A methionine, followed by a tyrosine and an isoleucine, begins the loop at the heart of this site. The target is a bacterial RING-type domain-containing protein, and the binder is a nanobody. Every structure and binding effect described here comes from computational prediction, not experiment.

Target sequence: MRNTCEKCNKKLQNSSVSYICIHECTFCDKCSENAMYICPNCGGELVKRPRGKEHSLSCSLSLS

Starting nanobody: QVQLQESGGGLVQAGGSLRLSCAASGNLSNILAEGWYRQAPGKERELVAGIRIYDRLIYADSVKGRFTISRDNAKNTVYLQMNSLKPEDTAVYYCAVIKLVDIRRGRLEMYWGQGTQVTVSS

Here is the predicted structure of the unmutated complex.
């Protein structure tokens, strides 16, 4: 999980509000708002990234 | 380049309405979004409402249900209809446009109007 805003270089904790595009470029809340939630890299939409605690249980995926 | 001219600001009593206009001129190619921001004294500028490509709308939570953004493509003009105004809506309102200006570097540029004062008295 990326921990730095690509626009302003602000560090992002797991609990921070941040946004990602389809390519997972990551931006802090303020930079995302300033861009009307449009990714500066691809012009696509920015969506809120899930937030978590600073440490969290690992996800696991079972394929059958 | 894009030039933006706001109009429609002023003084209004709480509960009243205003309609802001933003006329755009210049090079209007590759516009990804148009919208309104506001800045109250001592606060950071915040997004109020925007129209993104494919008419995807966004509103700040504080204005949902009270403000409506719209566009007249023939006039290249974006409107913000502000109803049920509250004293906390008092701010300088700025029109903005976002353009994609360099796809090789993934660069957006923002163009701003001069701002128009909206004052809501109790």
């Amino acid at each position: 999980m990326r921990n730095t805003c690509e626009k302003c270089n602000k560090k992002l904790q797991n609990s921070s509000v941040s946004y990602i595009c389809i390519h997972e470029c990551t931006f802090c809340d303020k930079c995302s708002e300033n861009a009307m939630y449009i990714c500066p890299n691809c012009g696509g939409e920015l969506v809120k990234r899930p937030r978590g605690k600073e440490h969290s249980l690992s996800c696991s995926l079972s394929l059958s | 380049q894009v030039q933006l001219q706001e109009s429609g600001g002023g003084l209004v009593q709480a509960g009243g309405s205003l309609r802001l206009s933003c006329a755009a001129s210049g090079n209007l190619s590759n516009i990804l979004a148009e919208g309104w921001y506001r800045q109250a004294p001592g606060k950071e500028r915040e997004l109020v409402a925007g129209i993104r490509i494919y008419d995807r709308l966004i509103y700040a939570d504080s204005v949902k249900g009270r403000f409506t953004i719209s566009r007249d493509n023939a006039k290249n003009t974006v409107y913000l209809q502000m109803n049920s105004l509250k004293p906390e809506d008092t701010a300088v309102y700025y029109c903005a446009v976002i353009k994609l200006v360099d796809i090789r570097r993934g660069r957006l540029e923002m163009y701003w109007g001069q701002g128009t004062q909206v004052t809501v008295s109790s």

Numbering runs sequentially along each chain, without an antibody scheme. Substitutions are always in the binder, and each mutant is compared with the baseline, the best design so far.

At the start, the binder's CDR loops lie against target Met36, Tyr37, Ile38 and Pro40, while its framework meets the preceding helix. Binder Glu44 forms a salt bridge with target Lys30, and binder Arg56 with target Glu45.

## Mutant 1

Q: What does Ala33Trp + Met110Asn do?

A: Predicted affinity decreases. In the baseline, binder Ala33 (CDR1) rests on target Met36, and binder Met110 (CDR3) grazes target Asn34. The mutant has no reliable pose. Tryptophan may be too bulky beside the methionine, though the asparagine could also contribute.

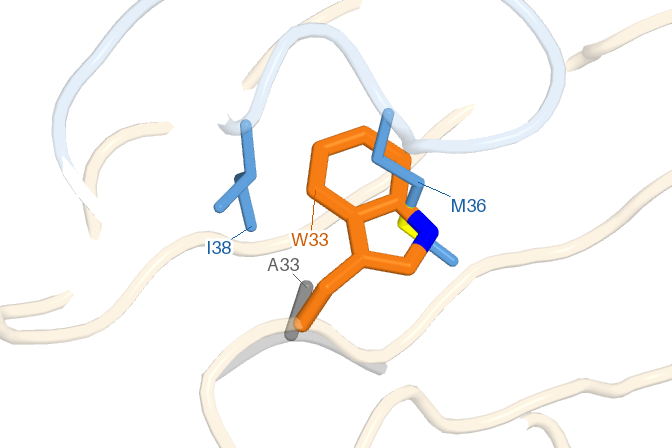
Ala33Trp laid onto the earlier pose near target Met36 and Ile38, with the old side chain gray, the new one orange and target residues blue. Here and below, any dashes link polar atoms that lie close in one sampled model; a bond that most other predictions lack is treated as absent in the text.

## Mutant 2

Q: How does Arg56Thr + Ile98Arg fare?

A: Predicted affinity holds about level. In CDR2, binder Thr56 loses the salt bridge to target Glu45. In CDR3, binder residue 98 moves from target Ala35 and Met36 to Ile38. Binder Arg52 gains a hydrogen bond to the backbone of target Tyr37, perhaps offsetting the loss.

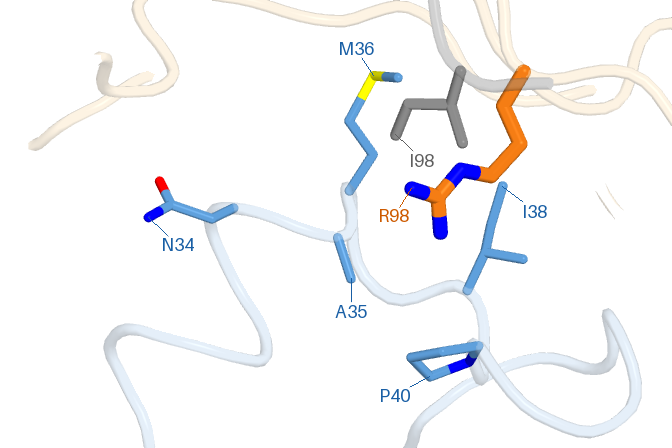
Ile98Arg with target Ala35, Met36 and Ile38.

## Mutant 3

Q: What follows from Ile58Leu + Ala96Gly?

A: There is little change in predicted affinity. Binder Leu58 (CDR2) keeps the contact with target Tyr37 and adds Met36, while Gly96 (CDR3) gives up a faint touch on that methionine. Binder Arg52 hydrogen-bonds to the target Met36 backbone. These small exchanges seem to balance.

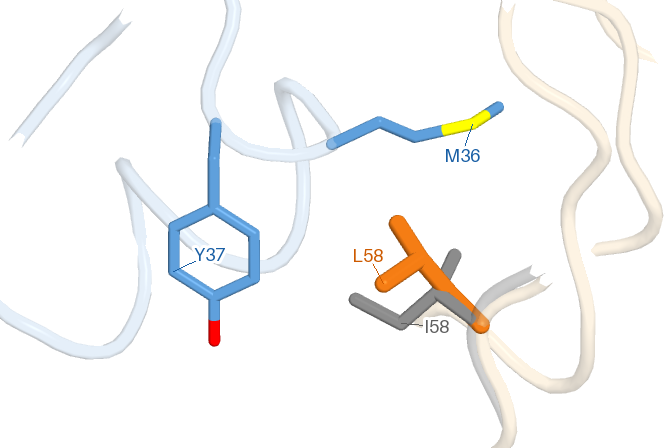
Ile58Leu with target Met36 and Tyr37, the old binder laid onto the new pose.

## Mutant 4

Q: What about Glu34Arg + Gly50Glu?

A: The pair decreases predicted affinity. Binder Glu34 (CDR1) and Gly50 (CDR2) both skim target Met36, and the mutant cannot be placed with confidence. One possibility is that glutamate brings unwelcome bulk and charge close to a nonpolar side chain.

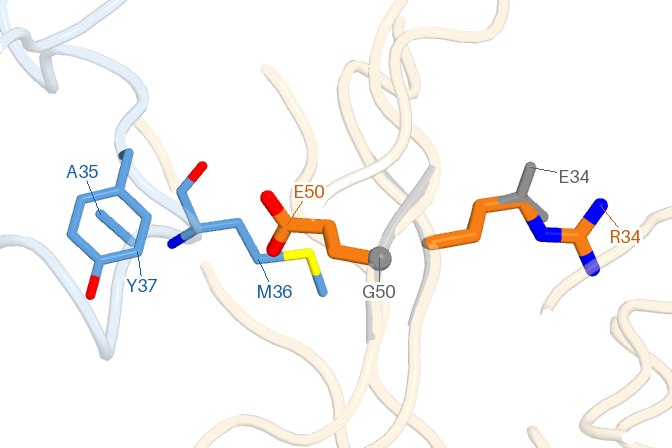
Gly50Glu and Glu34Arg laid onto the earlier pose beside target Ala35, Met36 and Tyr37.

## Mutant 5

Q: Where does Ala33Leu + Gly106Val take us?

A: Predicted affinity decreases, and the binding geometry becomes uncertain. Leucine replaces the binder's small contact with target Met36, and valine replaces a CDR3 glycine that brushes target Pro40 and Asn41. Crowding at position 33 would fit mutant 1 too, but neither isolates it.

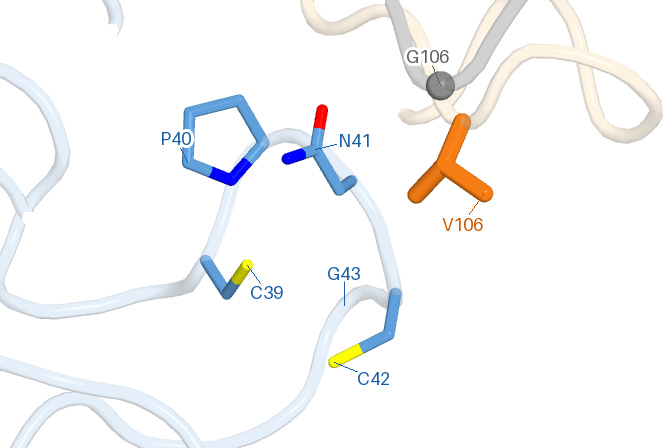
Gly106Val laid onto the earlier pose near target Pro40, Asn41 and Gly43.

## Mutant 6

Q: What is the effect of Arg52Ile + Leu108Ile?

A: Predicted affinity increases, and this becomes the baseline. Binder residue 52 (CDR2) trades target Ile38 for Met36, while residue 108 (CDR3) keeps target Pro40 and adds Ile38. Binder Leu32 also reaches target Gly43, and binder Ile98 reaches target Ile38. Broader nonpolar coverage of the loop plausibly explains the gain.

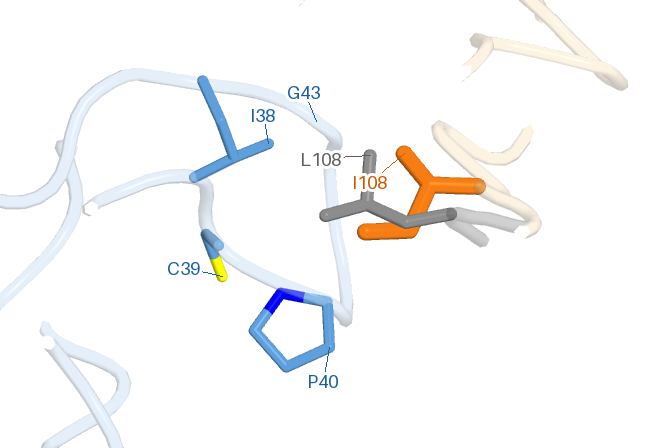
Leu108Ile with target Ile38, Pro40 and Gly43, the old binder laid onto the new pose.

## Mutant 7

Q: How does Ala33Val + Gly106Gln compare?

A: We see a large decrease in predicted affinity. In the baseline, binder Ala33 touches target Met36, and binder Gly106 shares a backbone hydrogen bond with target Gly43. No dependable pose remains. Even valine may overfill position 33, although the glutamine could also disturb CDR3.

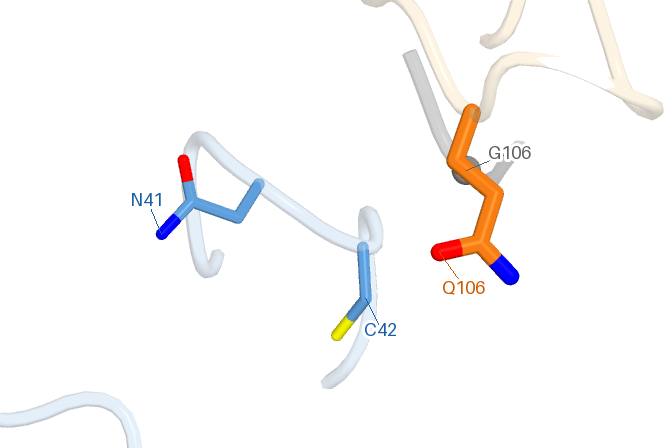
Gly106Gln near target Asn41 and Cys42.

## Mutant 8

Q: What happens with Leu32Phe + Gly35Tyr?

A: Predicted affinity decreases sharply, leaving no trustworthy pose. Both positions are in CDR1, where binder Leu32 covers target Ile38 and Gly43, and binder Gly35 lies just within reach of target Met36. The methionine may need the space that glycine leaves open.

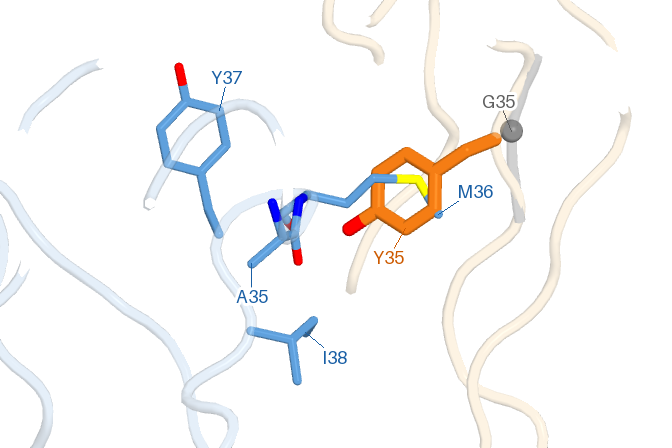
Gly35Tyr laid onto the earlier pose beside target Met36, Tyr37 and Ile38.

## Mutant 9

Q: And Gly35Val + Leu100Met?

A: The decrease in predicted affinity is large, and the placement is unresolved. Binder Leu100 (CDR3) has no steady target contact to lose, so suspicion falls on binder position 35. A side chain there may crowd target Met36, though the partner substitution is not ruled out.

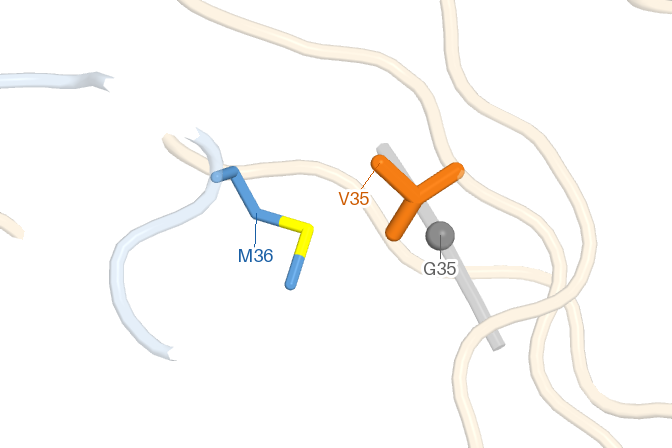
Gly35Val beside target Met36.

## Mutant 10

Q: What comes of Ile98Gly + Ile108Leu?

A: Predicted affinity barely moves. Binder Gly98 gives up target Met36 and Ile38, while binder Leu108 keeps target Ile38 and Pro40 and adds Ala35. Binder Leu47 and Ile58 also leave the methionine, but binder Tyr37 gains hydrogen bonds to the backbone of target Glu33 and Met36, which may compensate.

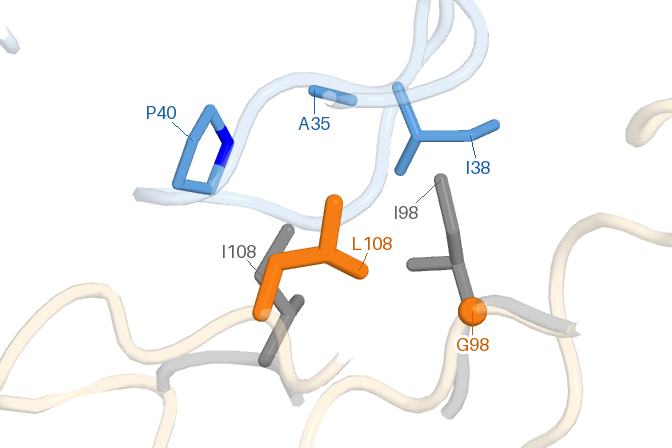
Ile108Leu and Ile98Gly with target Ala35, Ile38 and Pro40, the old binder laid onto the new pose.

## Mutant 11

Q: How does the binder respond to Leu32Phe + Ile108Val?

A: Predicted affinity stays about the same. Both new side chains lose target Ile38. Binder Phe32 keeps target Gly43, and binder Val108 stays on target Pro40, adding a backbone hydrogen bond to it. Phenylalanine is tolerated here, which points toward Gly35Tyr as the trouble in mutant 8.

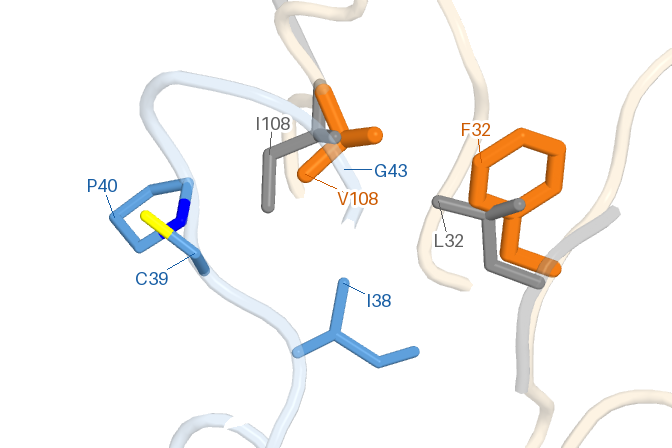
Ile108Val and Leu32Phe with target Ile38, Pro40 and Gly43.

## Mutant 12

Q: What does Ile52Lys + Ile108Leu bring?

A: The pair is roughly neutral for predicted affinity. Binder Lys52 hydrogen-bonds to the target Met36 backbone and leans on target Ile38, and binder Leu108 extends to target Gly43. The framework gains contacts with the target helix, while binder Leu32, Ile58 and Ile98 lose some on the loop. Position 52 apparently accepts a long, charged side chain too.

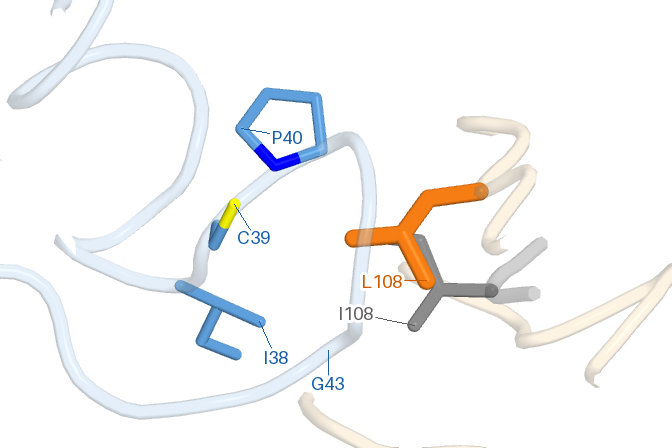
Ile108Leu with target Ile38, Pro40 and Gly43.

## Mutant 13

Q: What do we get from Ile53Leu + Leu100Ile?

A: Predicted affinity increases greatly, making this the baseline. Neither original residue holds a steady contact, but binder Leu53 (CDR2) now lies against target Ile38 and Glu45. Leucine branches farther from the backbone than isoleucine, which may suit this surface. Binder Tyr37 gains hydrogen bonds to the backbone of target Glu33 and Met36, while binder Ile52 and Ile58 leave the methionine. Binder Ile100 stays clear of the target, though it could act indirectly.

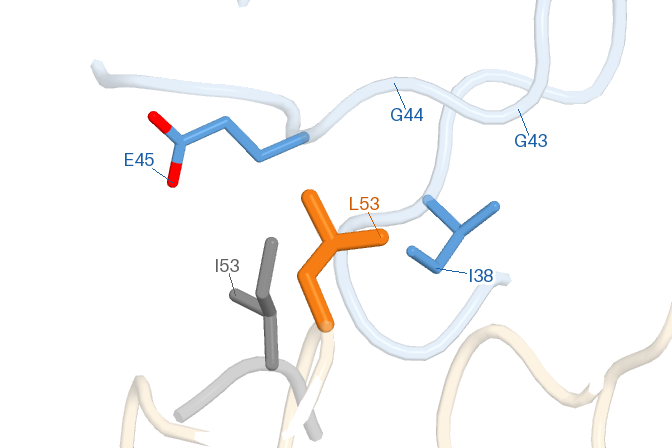
Ile53Leu with target Ile38, Gly44 and Glu45.

## Mutant 14

Q: How does Leu32Pro + Arg56Tyr turn out?

A: Predicted affinity decreases steeply. Binder Pro32 keeps target Ile38 but loses Gly43. Binder Tyr56 loses both the salt bridge to target Glu45 and a hydrogen bond to the target Leu46 backbone. Mutant 2 gives up that bridge with little net cost, so the rigid proline in CDR1 may share the blame.

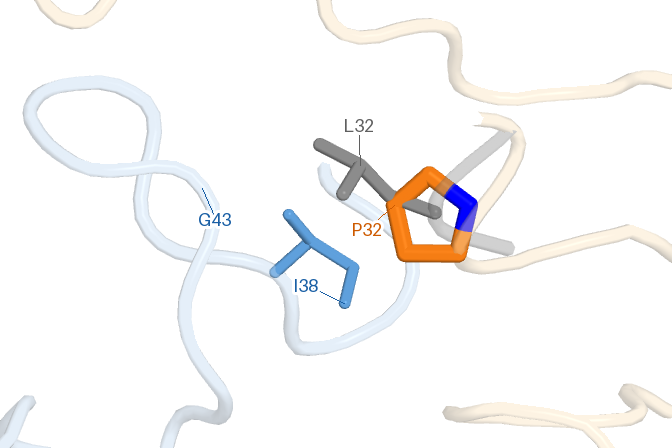
Leu32Pro with target Ile38 and Gly43.

## Mutant 15

Q: What is the outcome of Ala33Gly + Gly106Pro?

A: Predicted affinity increases, and both substitutions join the baseline. Binder Gly33 only grazes target Met36, whereas alanine sits against it and Ile38. Binder Pro106 loses a faint touch on target Asn41. Elsewhere, binder Ile52 gains target Met36 and Tyr37, while binder Tyr37 and Leu47 stop pressing on the methionine. The contacts do not clearly explain the gain; extra room or a stiffer CDR3 might.

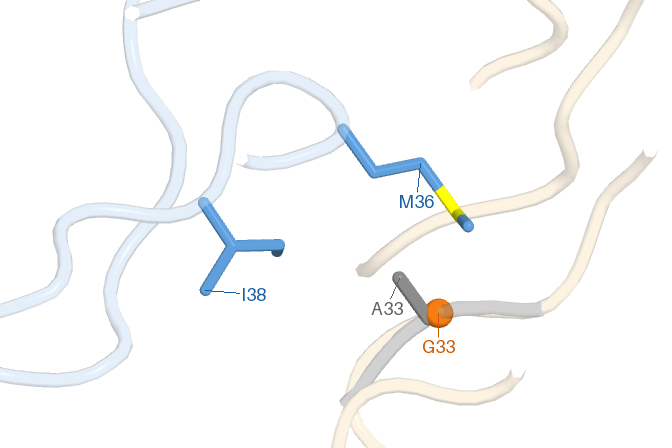
Ala33Gly with target Met36 and Ile38.

## Mutant 16

Q: What about Ala96Val + Arg105His?

A: Predicted affinity is essentially unchanged. Binder Val96 meets target Met36 more fully than alanine does, and binder residue 105 (CDR3) has no lasting contact either way. Binder Tyr37 and Leu47 regain the methionine, but binder Met110 loses it and Leu53 loses target Ile38. Packing seems merely redistributed.

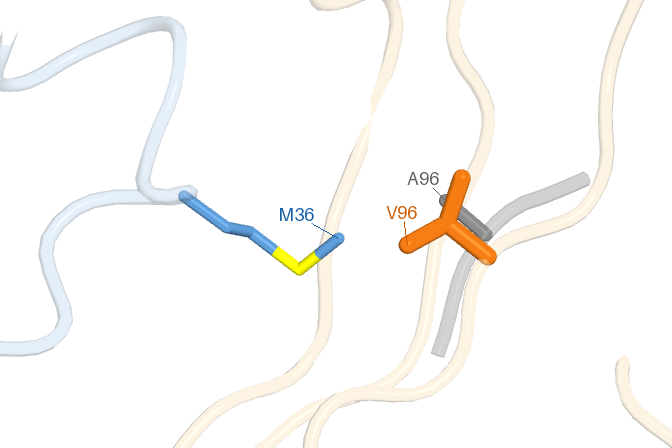
Ala96Val beside target Met36.

## Mutant 17

Q: What does Glu34Asp + Ile108Ala do?

A: A decrease in predicted affinity follows, so the baseline stands. Binder residue 34 skims target Met36 before and after. Binder Ala108 stays on target Pro40 and gains a backbone hydrogen bond to it, but loses target Gly43. Alanine may cover too little surface, although the aspartate could also matter.

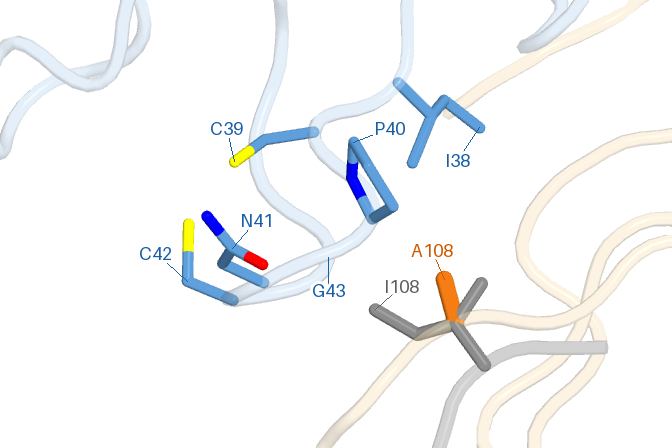
Ile108Ala with target Ile38, Pro40 and Gly43.

## What the target wants

The best design is mutant 15, which carries Ala33Gly + Arg52Ile + Ile53Leu + Leu100Ile + Gly106Pro + Leu108Ile. Its predicted affinity is far above the starting design's, and its modelled interface is moderately confident.

Final nanobody: QVQLQESGGGLVQAGGSLRLSCAASGNLSNILGEGWYRQAPGKERELVAGIILYDRLIYADSVKGRFTISRDNAKNTVYLQMNSLKPEDTAVYYCAVIKIVDIRRPRIEMYWGQGTQVTVSS

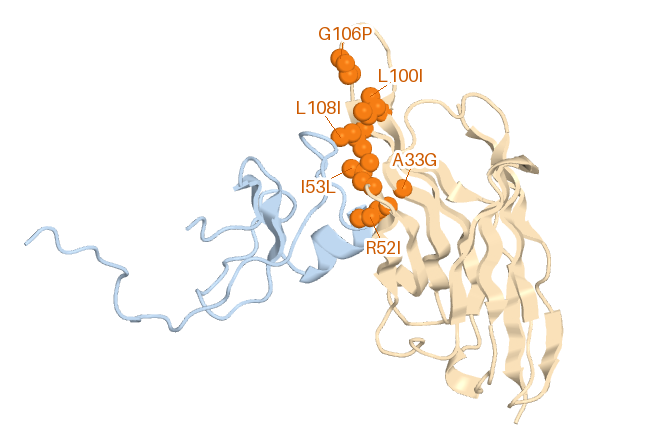
The final complex, with the target pale blue, the binder pale orange and the side chains that differ from the start as orange spheres.

The predictions favor medium-sized nonpolar side chains over the target loop. Binder Ile52, Ile58, Ile98 and Met110 cover the stretch from target Ala35 to Ile38, and binder Leu32 and Leu53 close around target Ile38. Binder position 108, over target Pro40, accepts isoleucine, leucine or valine. Positions 52 and 98 also tolerate other kinds of side chain.

Polar contacts frame this patch. Binder Tyr37 hydrogen-bonds to the backbone of target Glu33, Asn34 and Met36, while binder Glu44 pairs with target Lys30 and binder Arg56 with target Glu45.

The predictions also favor room around target Met36, with glycine or alanine at binder position 33 and glycine at 35. They argue against larger residues there and, less firmly, against glutamate at 50, replacing Glu34, proline at 32 and alanine at 108. Since every substitution comes with a partner, each of these preferences remains an inference.